# Designing a nanobody against a YCII-related domain-containing protein

The target is a bacterial YCII-related domain-containing protein.

Target sequence: MKYVLMFVDTEEYAKELEALSPAELEDVYQRVNQWFIDHAAKIRNSGSKLQGASSATTVRLDGPEPVTTDGPFMEGKEVISGFTEIEVENLDEALRMVKTWPACPVVEIRPVES

Starting nanobody, numbered sequentially rather than by an antibody scheme: QVQLVESGGGLVQVGGSLRLSCVVSGSIAGINTMGWYRQAPGKRREMVADISSSGTTDYAGSVKGRFTISRDNAKKTSYLQMNNVKPEDTGVYYCRLAWWFDYWGQGTQVTVSS

Predicted starting complex, target first:
């Protein structure tokens, strides 16, 4: 079964990252890199880390003309900060994999529609 | 640990050629982009060239047609062939490895003299 993992930064975690020295931030990066290496057989698309929500642009297409605005489609305290696609047997395998994630505090596991 | 080591920098005459190399040590997840950035004194770091793990390239307009990026995935190495160099090509050249996060080398100096 395929799932998308959505990695989510809380406001508190984002502040913690901003306070890290370059060396401390590199350590976070290396632990995440190791997580991807450890699970390489289950990863179908390694995805990307995303920039903060303030860099987003939103286009709404539900009116007579497209409307473009600066910022994320929903303003909230939890912000999608990255994603990856995995293929595992079932949700229990996905949960075991995600429980070892070494970085942001929230991960949403979303099944890919077949 | 992932480390990037540049080599091949030095002094080159206007109109000459120079080849930079960047070797990645350590393990990294499969799909990635390797690239070269440069920084002249008093300027911000700018992109020069990128190459994906599948071989897709992109170039800054100022170097297109003069510089060529390539990579050897088995050796975990990228190359920047600099032809017909100009004084404005002078600067510190940084290797970049990007996938989920960015990794950077220490830089190698290129000086173009008349």
């Amino acid at each position: 079964m395929k799932y998308v993992l959505m990695f989510v930064d809380t406001e508190e975690y984002a502040k913690e990252l901003e306070a890290l020295s370059p060396a401390e931030l590199e350590d976070v990066y290396q632990r995440v890199n190791q997580w991807f290496i450890d699970h390489a057989a289950k990863i179908r698309n390694s995805g990307s880390k995303l920039q903060g929500a303030s860099s987003a642009t939103t286009v709404r297409l539900d009116g007579p003309e497209p409307v473009t605005t600066d910022g994320p489609f929903m303003e909230g305290k939890e912000v999608i900060s990255g994603f990856t696609e995995i293929e595992v047997e079932n949700l229990d395998e996905a949960l075991r994999m995600v429980k070892t994630w070494p970085a942001c505090p929230v991960v949403e596991i979303r099944p890919v529609e077949s | 640990q992932v480390q990037l080591v540049e080599s091949g920098g030095g002094l080159v005459q206007v109109g000459g050629s120079l080849r930079l190399s960047c070797v990645v040590s350590g393990s990294i997840a499969g799909i990635n982009t390797m690239g070269w950035y440069r920084q002249a004194p008093g300027k911000r770091r700018e992109m020069v060239a990128d190459i994906s793990s599948s071989g897709t390239t992109d170039y800054a307009g100022s170097v297109k047609g003069r510089f060529t990026i390539s990579r050897d995935n088995a050796k975990k190495t990228s190359y920047l062939q600099m032809n017909n160099v100009k004084p404005e090509d002078t600067g510190v050249y940084y290797c970049r490895l990007a996938w989920w996060f960015d990794y950077w080398g220490q830089g190698t100096q290129v000086t173009v003299s008349s």

All structures and outcomes here are computed rather than measured, so every effect on binding is a prediction.

## Round 1: N32D

What is the call on N32D: keep, cut, or indifferent?

Result: Keep; predicted binding improves, and this variant becomes the working design. Binder position 32, in CDR1, makes no steady contact with the target as either neutral asparagine or negatively charged aspartate.

The contacts shift elsewhere. The backbone of binder Val2 gains a hydrogen bond to target Gln30, and binder Tyr103 now rests against target Tyr29 and hydrogen-bonds to its backbone. Binder Trp99 leaves target Asn33, while binder Trp100 loses its contact with target Gly82 and its hydrogen bond to the Phe83 backbone. The benefit may be indirect, through a change in how the loops sit.

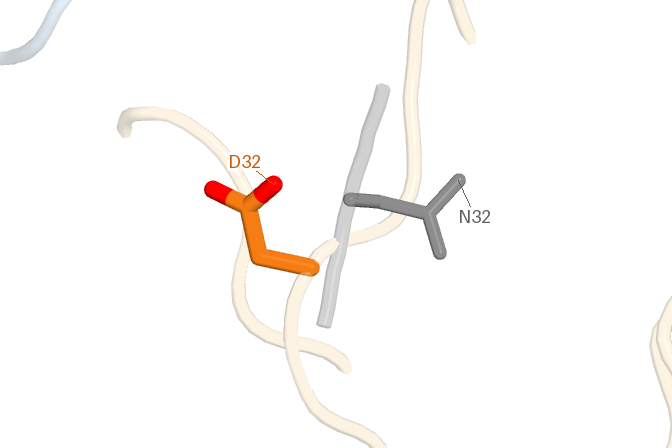
N32D, with the old side chain in gray and the new in orange; target residues, blue in close-ups, are too distant to appear here. Throughout, dashed lines are the polar contacts of just the one model drawn; the discussion ignores those that don't recur across predictions.

## Round 2: W100P

Good or bad for binding: W100P?

Result: Bad, by a large predicted margin. Binder Trp100, in CDR3, nestles among target Phe7, Phe36, Gly47, Ser48, Lys49 and Trp101 and hydrogen-bonds to the backbone of Ser46. With proline, the binder cannot be placed reliably on the target. Proline has neither a broad aromatic face nor a hydrogen-bond donor, so it probably leaves this partly aromatic pocket unfilled.

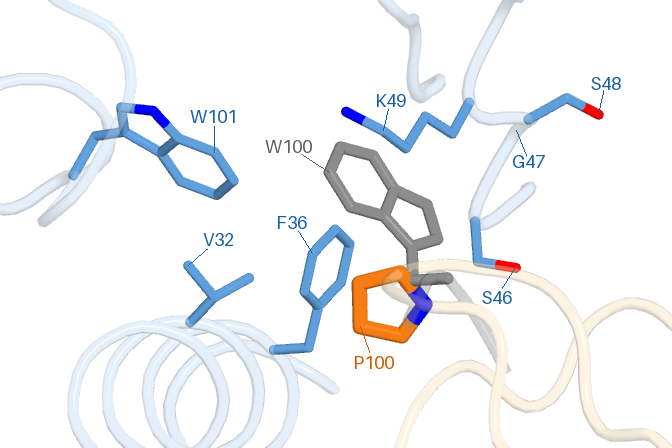
W100P beside target Val32, Phe36, Ser46 to Lys49, and Trp101.

## Round 3: I28Y

Does I28Y reduce how well the binder holds onto the target?

Result: Yes, the predicted hold is reduced. At this CDR1 position, isoleucine and tyrosine both only graze target Asn33 and Ile37. Three hydrogen bonds disappear elsewhere: from the binder's Val2 backbone to target Gln30, from its Ala29 backbone to target Asn33, and from its Tyr103 to the target Tyr29 backbone.

New packing of binder Trp99 against target Asn33, and of binder Trp100 against target Gly82, does not compensate. The larger ring may nudge the binder out of alignment without adding a useful contact of its own.

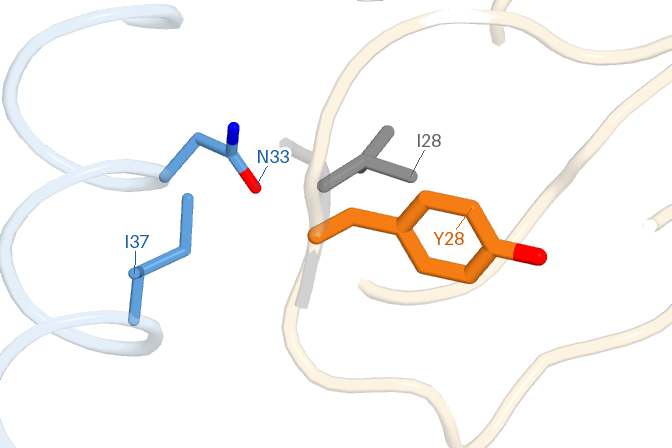
I28Y with target Asn33 and Ile37.

## Round 4: F101W

Is F101W expected to enhance or reduce affinity?

Result: It is expected to reduce affinity. Binder Phe101, in CDR3, lies against target Tyr29, Val32 and Lys49. Tryptophan keeps only the Tyr29 contact, and binder Tyr103 loses its hydrogen bond to that residue's backbone. A bigger ring that touches less of the target suggests there is little room for bulk here.

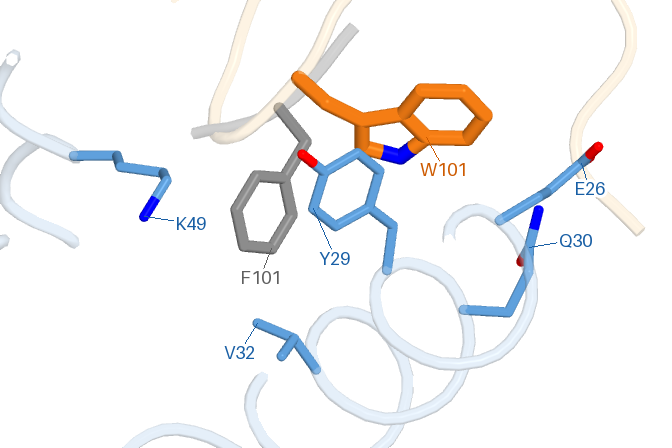
F101W with target Glu26, Tyr29, Gln30, Val32 and Lys49.

## Round 5: W100L

If the W100L variant were built, would it beat the working design at binding the target?

Result: Probably not; it is predicted to fall far short. Binder Trp100 fills the pocket lined by target Phe7, Phe36 and Trp101, whereas the leucine variant has no dependable bound arrangement. Hydrophobic character alone seems insufficient, since leucine lacks the size, flatness and ring NH of tryptophan.

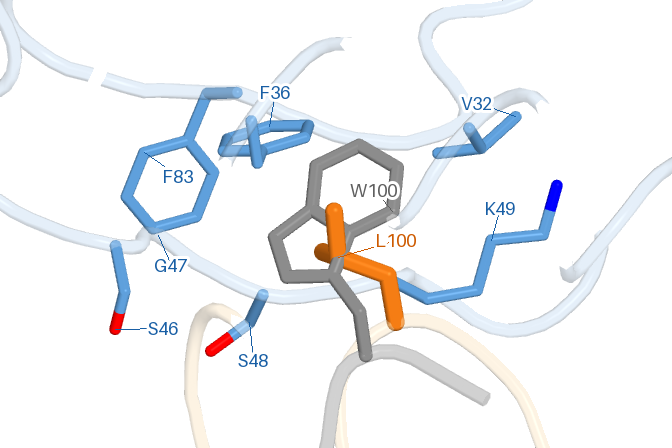
W100L among target Val32, Phe36, Ser46 to Lys49, and Phe83.

## Round 6: W100S

Keep, cut, or indifferent: which applies to W100S?

Result: Cut; computed binding worsens sharply, and the binder's placement becomes uncertain. Serine can donate a hydrogen bond, as binder Trp100 does to the target Ser46 backbone, but it offers almost no surface for packing. Taken with proline and leucine, this suggests that the pocket needs the large ring system.

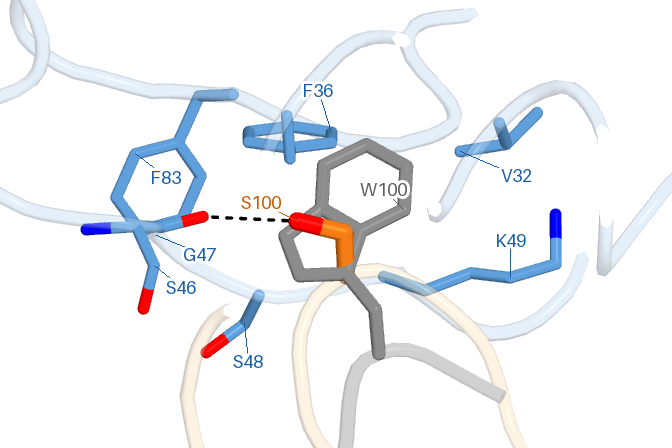
W100S among target Val32, Phe36, Ser46 to Lys49, and Phe83.

## Round 7: Y103T

Is Y103T good or bad for binding?

Result: Bad, according to the prediction. Binder Tyr103, at the end of CDR3, leans on target Tyr29 and hydrogen-bonds to its backbone. Threonine makes no lasting contact, probably because it is too short to reach.

The rest of the interface shifts too. The backbones of binder Val2 and Ala29 lose their hydrogen bonds to target Gln30 and Asn33, and binder Trp99 trades target Phe36 for Asn33. Binder Ile31 picks up target Ile43, and binder Trp100 forms a backbone-to-backbone hydrogen bond with target Lys49, but these gains do not cover the losses.

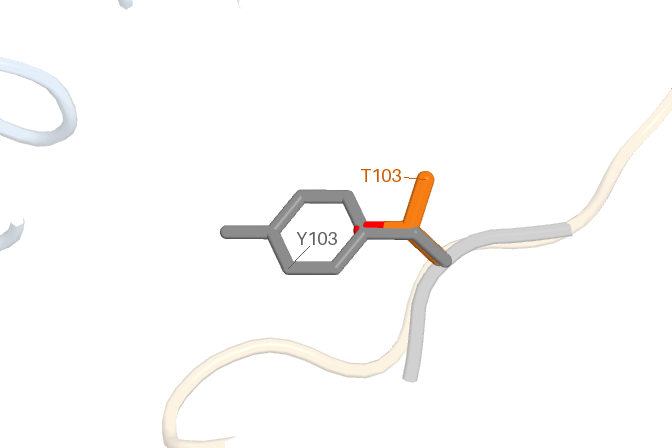
Y103T, with the old binder laid onto the new pose and no target residue near enough to draw.

## Round 8: S27W

Does S27W loosen the binder's hold on the target?

Result: Yes, the modelled hold is weaker. Binder Ser27, in CDR1, hydrogen-bonds to target Asn33 through its backbone. Tryptophan could in principle do the same, but the variant yields no trustworthy pose from which to read contacts. Its rigid bulk may be hard to fit beside the target helix.

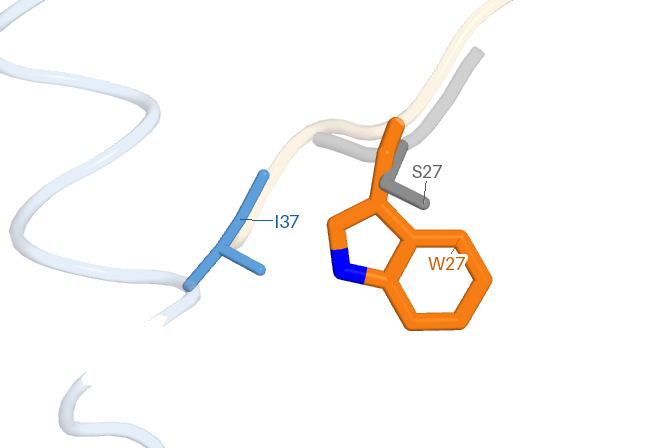
S27W next to target Ile37.

## Round 9: A29T

Should A29T be expected to raise or lower affinity?

Result: It is expected to lower affinity greatly. Binder Ala29, in CDR1, sits against target Phe36 and Ile37, and its backbone hydrogen-bonds to target Asn33. With threonine, no convincing complex emerges. A side chain that branches right beside the backbone and carries a hydroxyl there may be a poor match for this close, nonpolar contact.

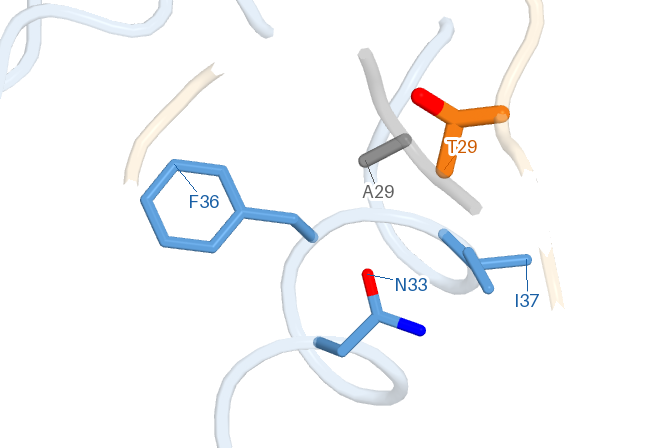
A29T with target Asn33, Phe36 and Ile37.

## Round 10: S27L

Assuming the S27L variant were built, would it outdo the working design?

Result: Probably not; their predicted binding is about even, so Ser27 stays. Binder Leu27 keeps the backbone hydrogen bond to target Asn33 and adds a hydrophobic contact with target Ile37, to no evident benefit. This position seems to contribute mainly through its backbone, tolerating leucine though not the larger tryptophan.

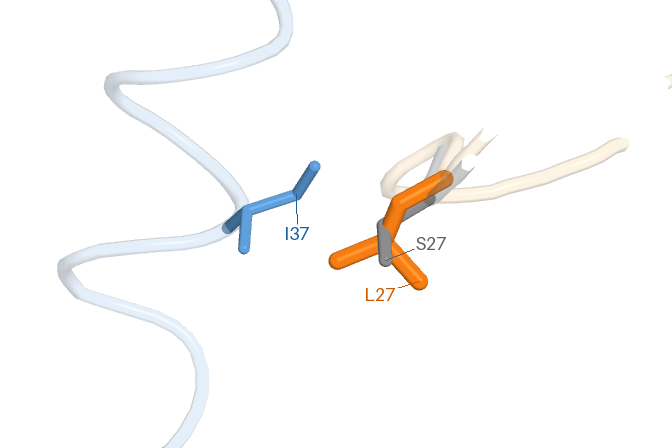
S27L next to target Ile37.

## Round 11: A29W

How should A29W be called: keep, cut, or indifferent?

Result: Cut; predicted binding worsens. Like alanine, binder Trp29 touches target Phe36 and keeps the backbone hydrogen bond to target Asn33. It reaches further, to target Ala40, Ile43 and Ser46, but gives up Ile37. The wide double ring may sit awkwardly along the helix, so that covering more surface does not mean fitting better.

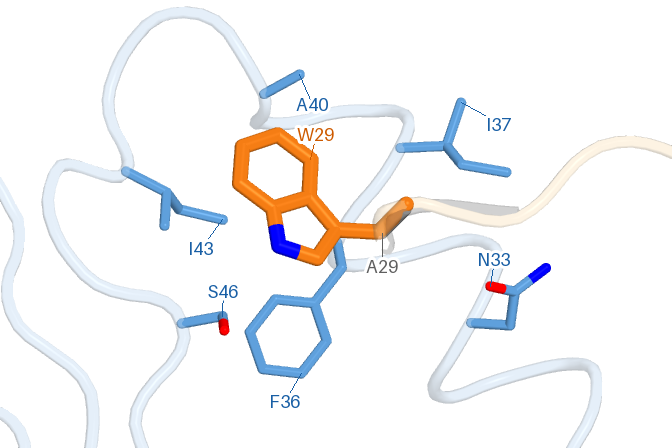
A29W with target Asn33, Phe36, Ile37, Ala40, Ile43 and Ser46.

## Round 12: Y103S

Good or bad for binding: Y103S?

Result: Very bad, as computed. Binder Tyr103 supplies both packing and a hydrogen bond at target Tyr29, and with serine the binder has no well-defined position. Serine and threonine both retain a hydroxyl and both fare worse, which points to the reach and surface of the tyrosine ring as what matters.

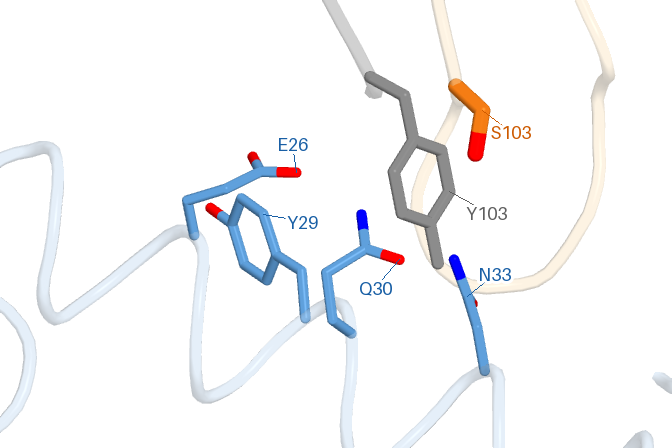
Y103S with target Glu26, Tyr29, Gln30 and Asn33.

## Round 13: I28S

Does I28S weaken the binder's grip on the target?

Result: Yes, the predicted grip is far weaker, and the bound arrangement is no longer reliable. Binder Ile28 only brushes target Asn33 and Ile37, so its contacts do not explain so large a loss. Since tyrosine also does worse here, a medium-sized nonpolar side chain may help hold CDR1 in shape.

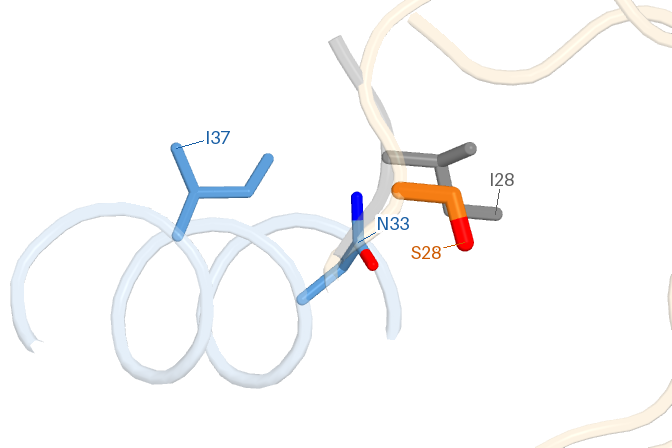
I28S with target Asn33 and Ile37.

## Round 14: A29Y

Is A29Y expected to be affinity-enhancing or affinity-reducing?

Result: It is expected to be enhancing, and the working design becomes A29Y/N32D. Binder Tyr29 preserves alanine's backbone hydrogen bond to target Asn33 and its packing against Phe36 and Ile37, then extends to target Ala40, Ile43 and Ser46.

Tryptophan reaches the same new residues but sacrifices Ile37. Tyrosine's narrower ring apparently fits along the whole of this largely nonpolar patch, and unlike threonine it keeps its branching and its hydroxyl away from the backbone.

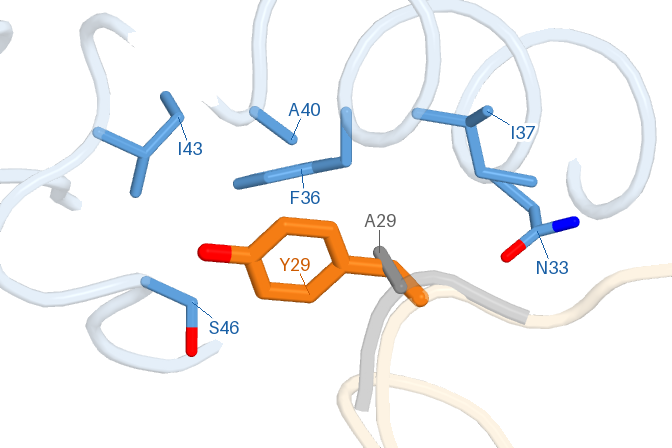
A29Y with target Asn33, Phe36, Ile37, Ala40, Ile43 and Ser46.

## Round 15: G30N

If built, would the G30N variant bind better than the working design?

Result: Probably not; the two are predicted to be roughly level, and Gly30 stays. This CDR1 glycine has no steady target contact, and asparagine only skims target Ser46. Binder Trp99 loses a hydrogen bond to that serine, and binder Trp100 loses those to the target Ser46 and Gly47 backbones. The contacts do not show why these losses cost so little.

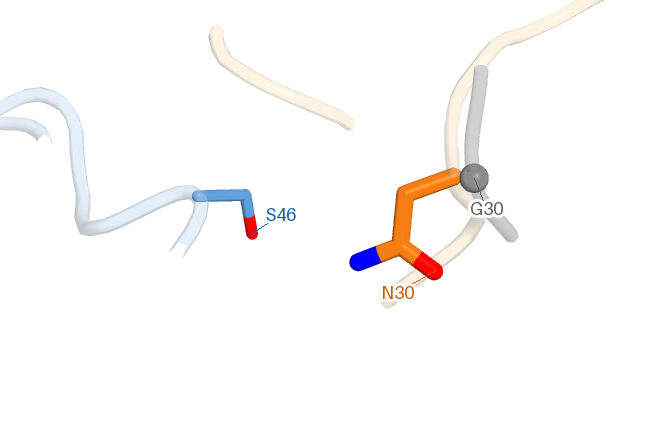
G30N near target Ser46.

## Round 16: F101G

What is the verdict on F101G: keep, cut, or indifferent?

Result: Keep; predicted binding improves greatly, and the working design becomes A29Y/N32D/F101G. Binder Phe101 presses against target Tyr29, Val32 and Lys49, whereas glycine makes only glancing contact with Tyr29 and Lys49.

Its neighbors gain, however: binder Trp100 now packs against target Gly82 and Phe83, and binder Tyr103 against target Glu26. Meanwhile binder Tyr29 leaves target Ile43, and the hydrogen bonds from binder Trp99 to target Ser46 and from binder Trp100 to the target Gly47 backbone are lost.

Glycine beats phenylalanine, which beats tryptophan. A plausible reading is that less bulk, or a more flexible backbone, lets the flanking aromatic residues settle better onto the target.

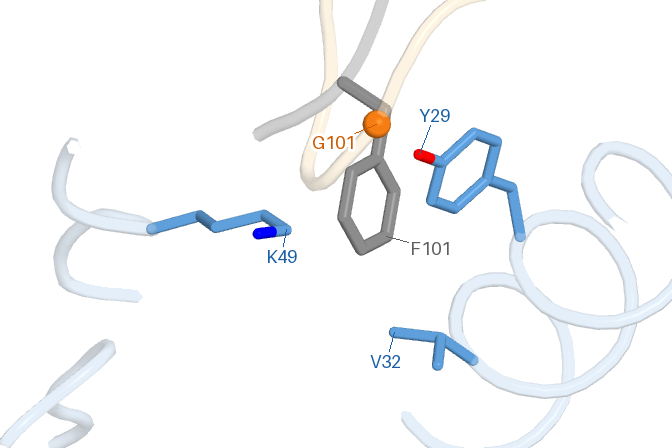
F101G with target Tyr29, Val32 and Lys49.

## Round 17: A98S

Is A98S good or bad for binding?

Result: Neither, by prediction, so Ala98 stays. This CDR3 position makes no consistent target contact as alanine or serine, leaving the added hydroxyl without a partner on the target. Binder Tyr29 regains its contact with target Ile43, with no clear effect.

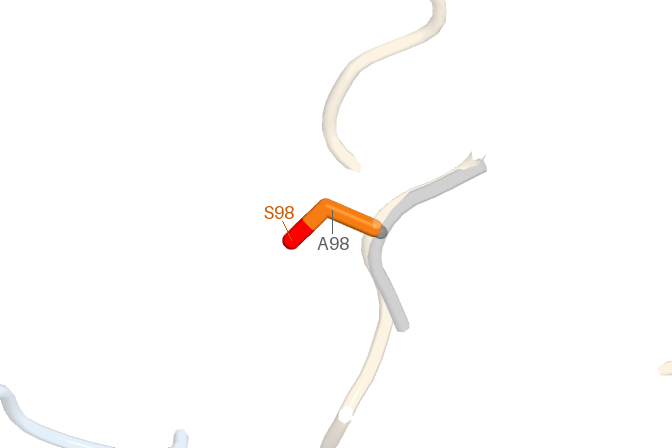
A98S, with no target residue close enough to be drawn.

## What this target wants from a binder

The best design overall is A29Y/N32D/F101G. It is predicted to bind far better than the starting nanobody, and its interface is modelled with confidence.

Final sequence: QVQLVESGGGLVQVGGSLRLSCVVSGSIYGIDTMGWYRQAPGKRREMVADISSSGTTDYAGSVKGRFTISRDNAKKTSYLQMNNVKPEDTGVYYCRLAWWGDYWGQGTQVTVSS

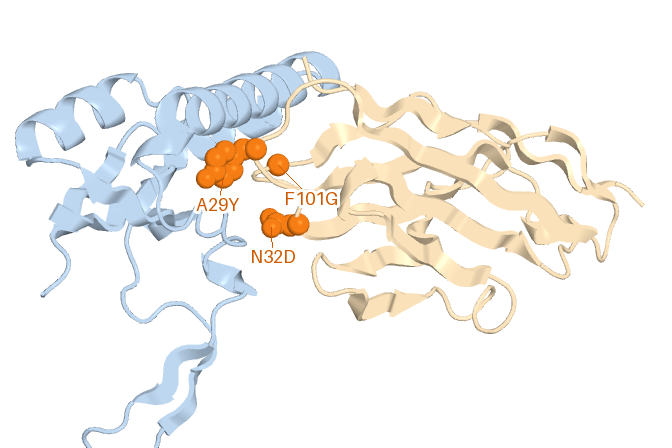
The whole final complex, with the target in pale blue, the binder in pale orange and the side chains that differ from the start as orange spheres.

The predictions favor an interface carried by well-placed aromatic side chains. Binder Trp100 occupies the pocket formed by target Phe7, Val32, Phe36, Ser48, Lys49, Gly82, Phe83 and Trp101, and hydrogen-bonds to the Ser46 backbone. Binder Tyr103 lies against target Glu26, Tyr29 and Gln30, while binder Tyr29 covers target Phe36, Ile37, Ala40 and Ser46. Binder Trp99 also touches target Phe36 and Ser46, though no substitution tests it.

Along the target helix, the binder's backbone supplies hydrogen bonds, from Val2 to target Gln30 and from Ser27 and Tyr29 to target Asn33. In supporting roles, the predictions favor serine or leucine at binder position 27, isoleucine at 28, aspartate at 32 and, above all, glycine at 101.

They argue against replacing binder Trp100 or Tyr103 with smaller residues, against tyrosine or serine at 28, against threonine or tryptophan at 29, and against large rings at 27 or 101. Extra contact alone is a poor guide, because a side chain that touches the target may still keep its neighbors from fitting.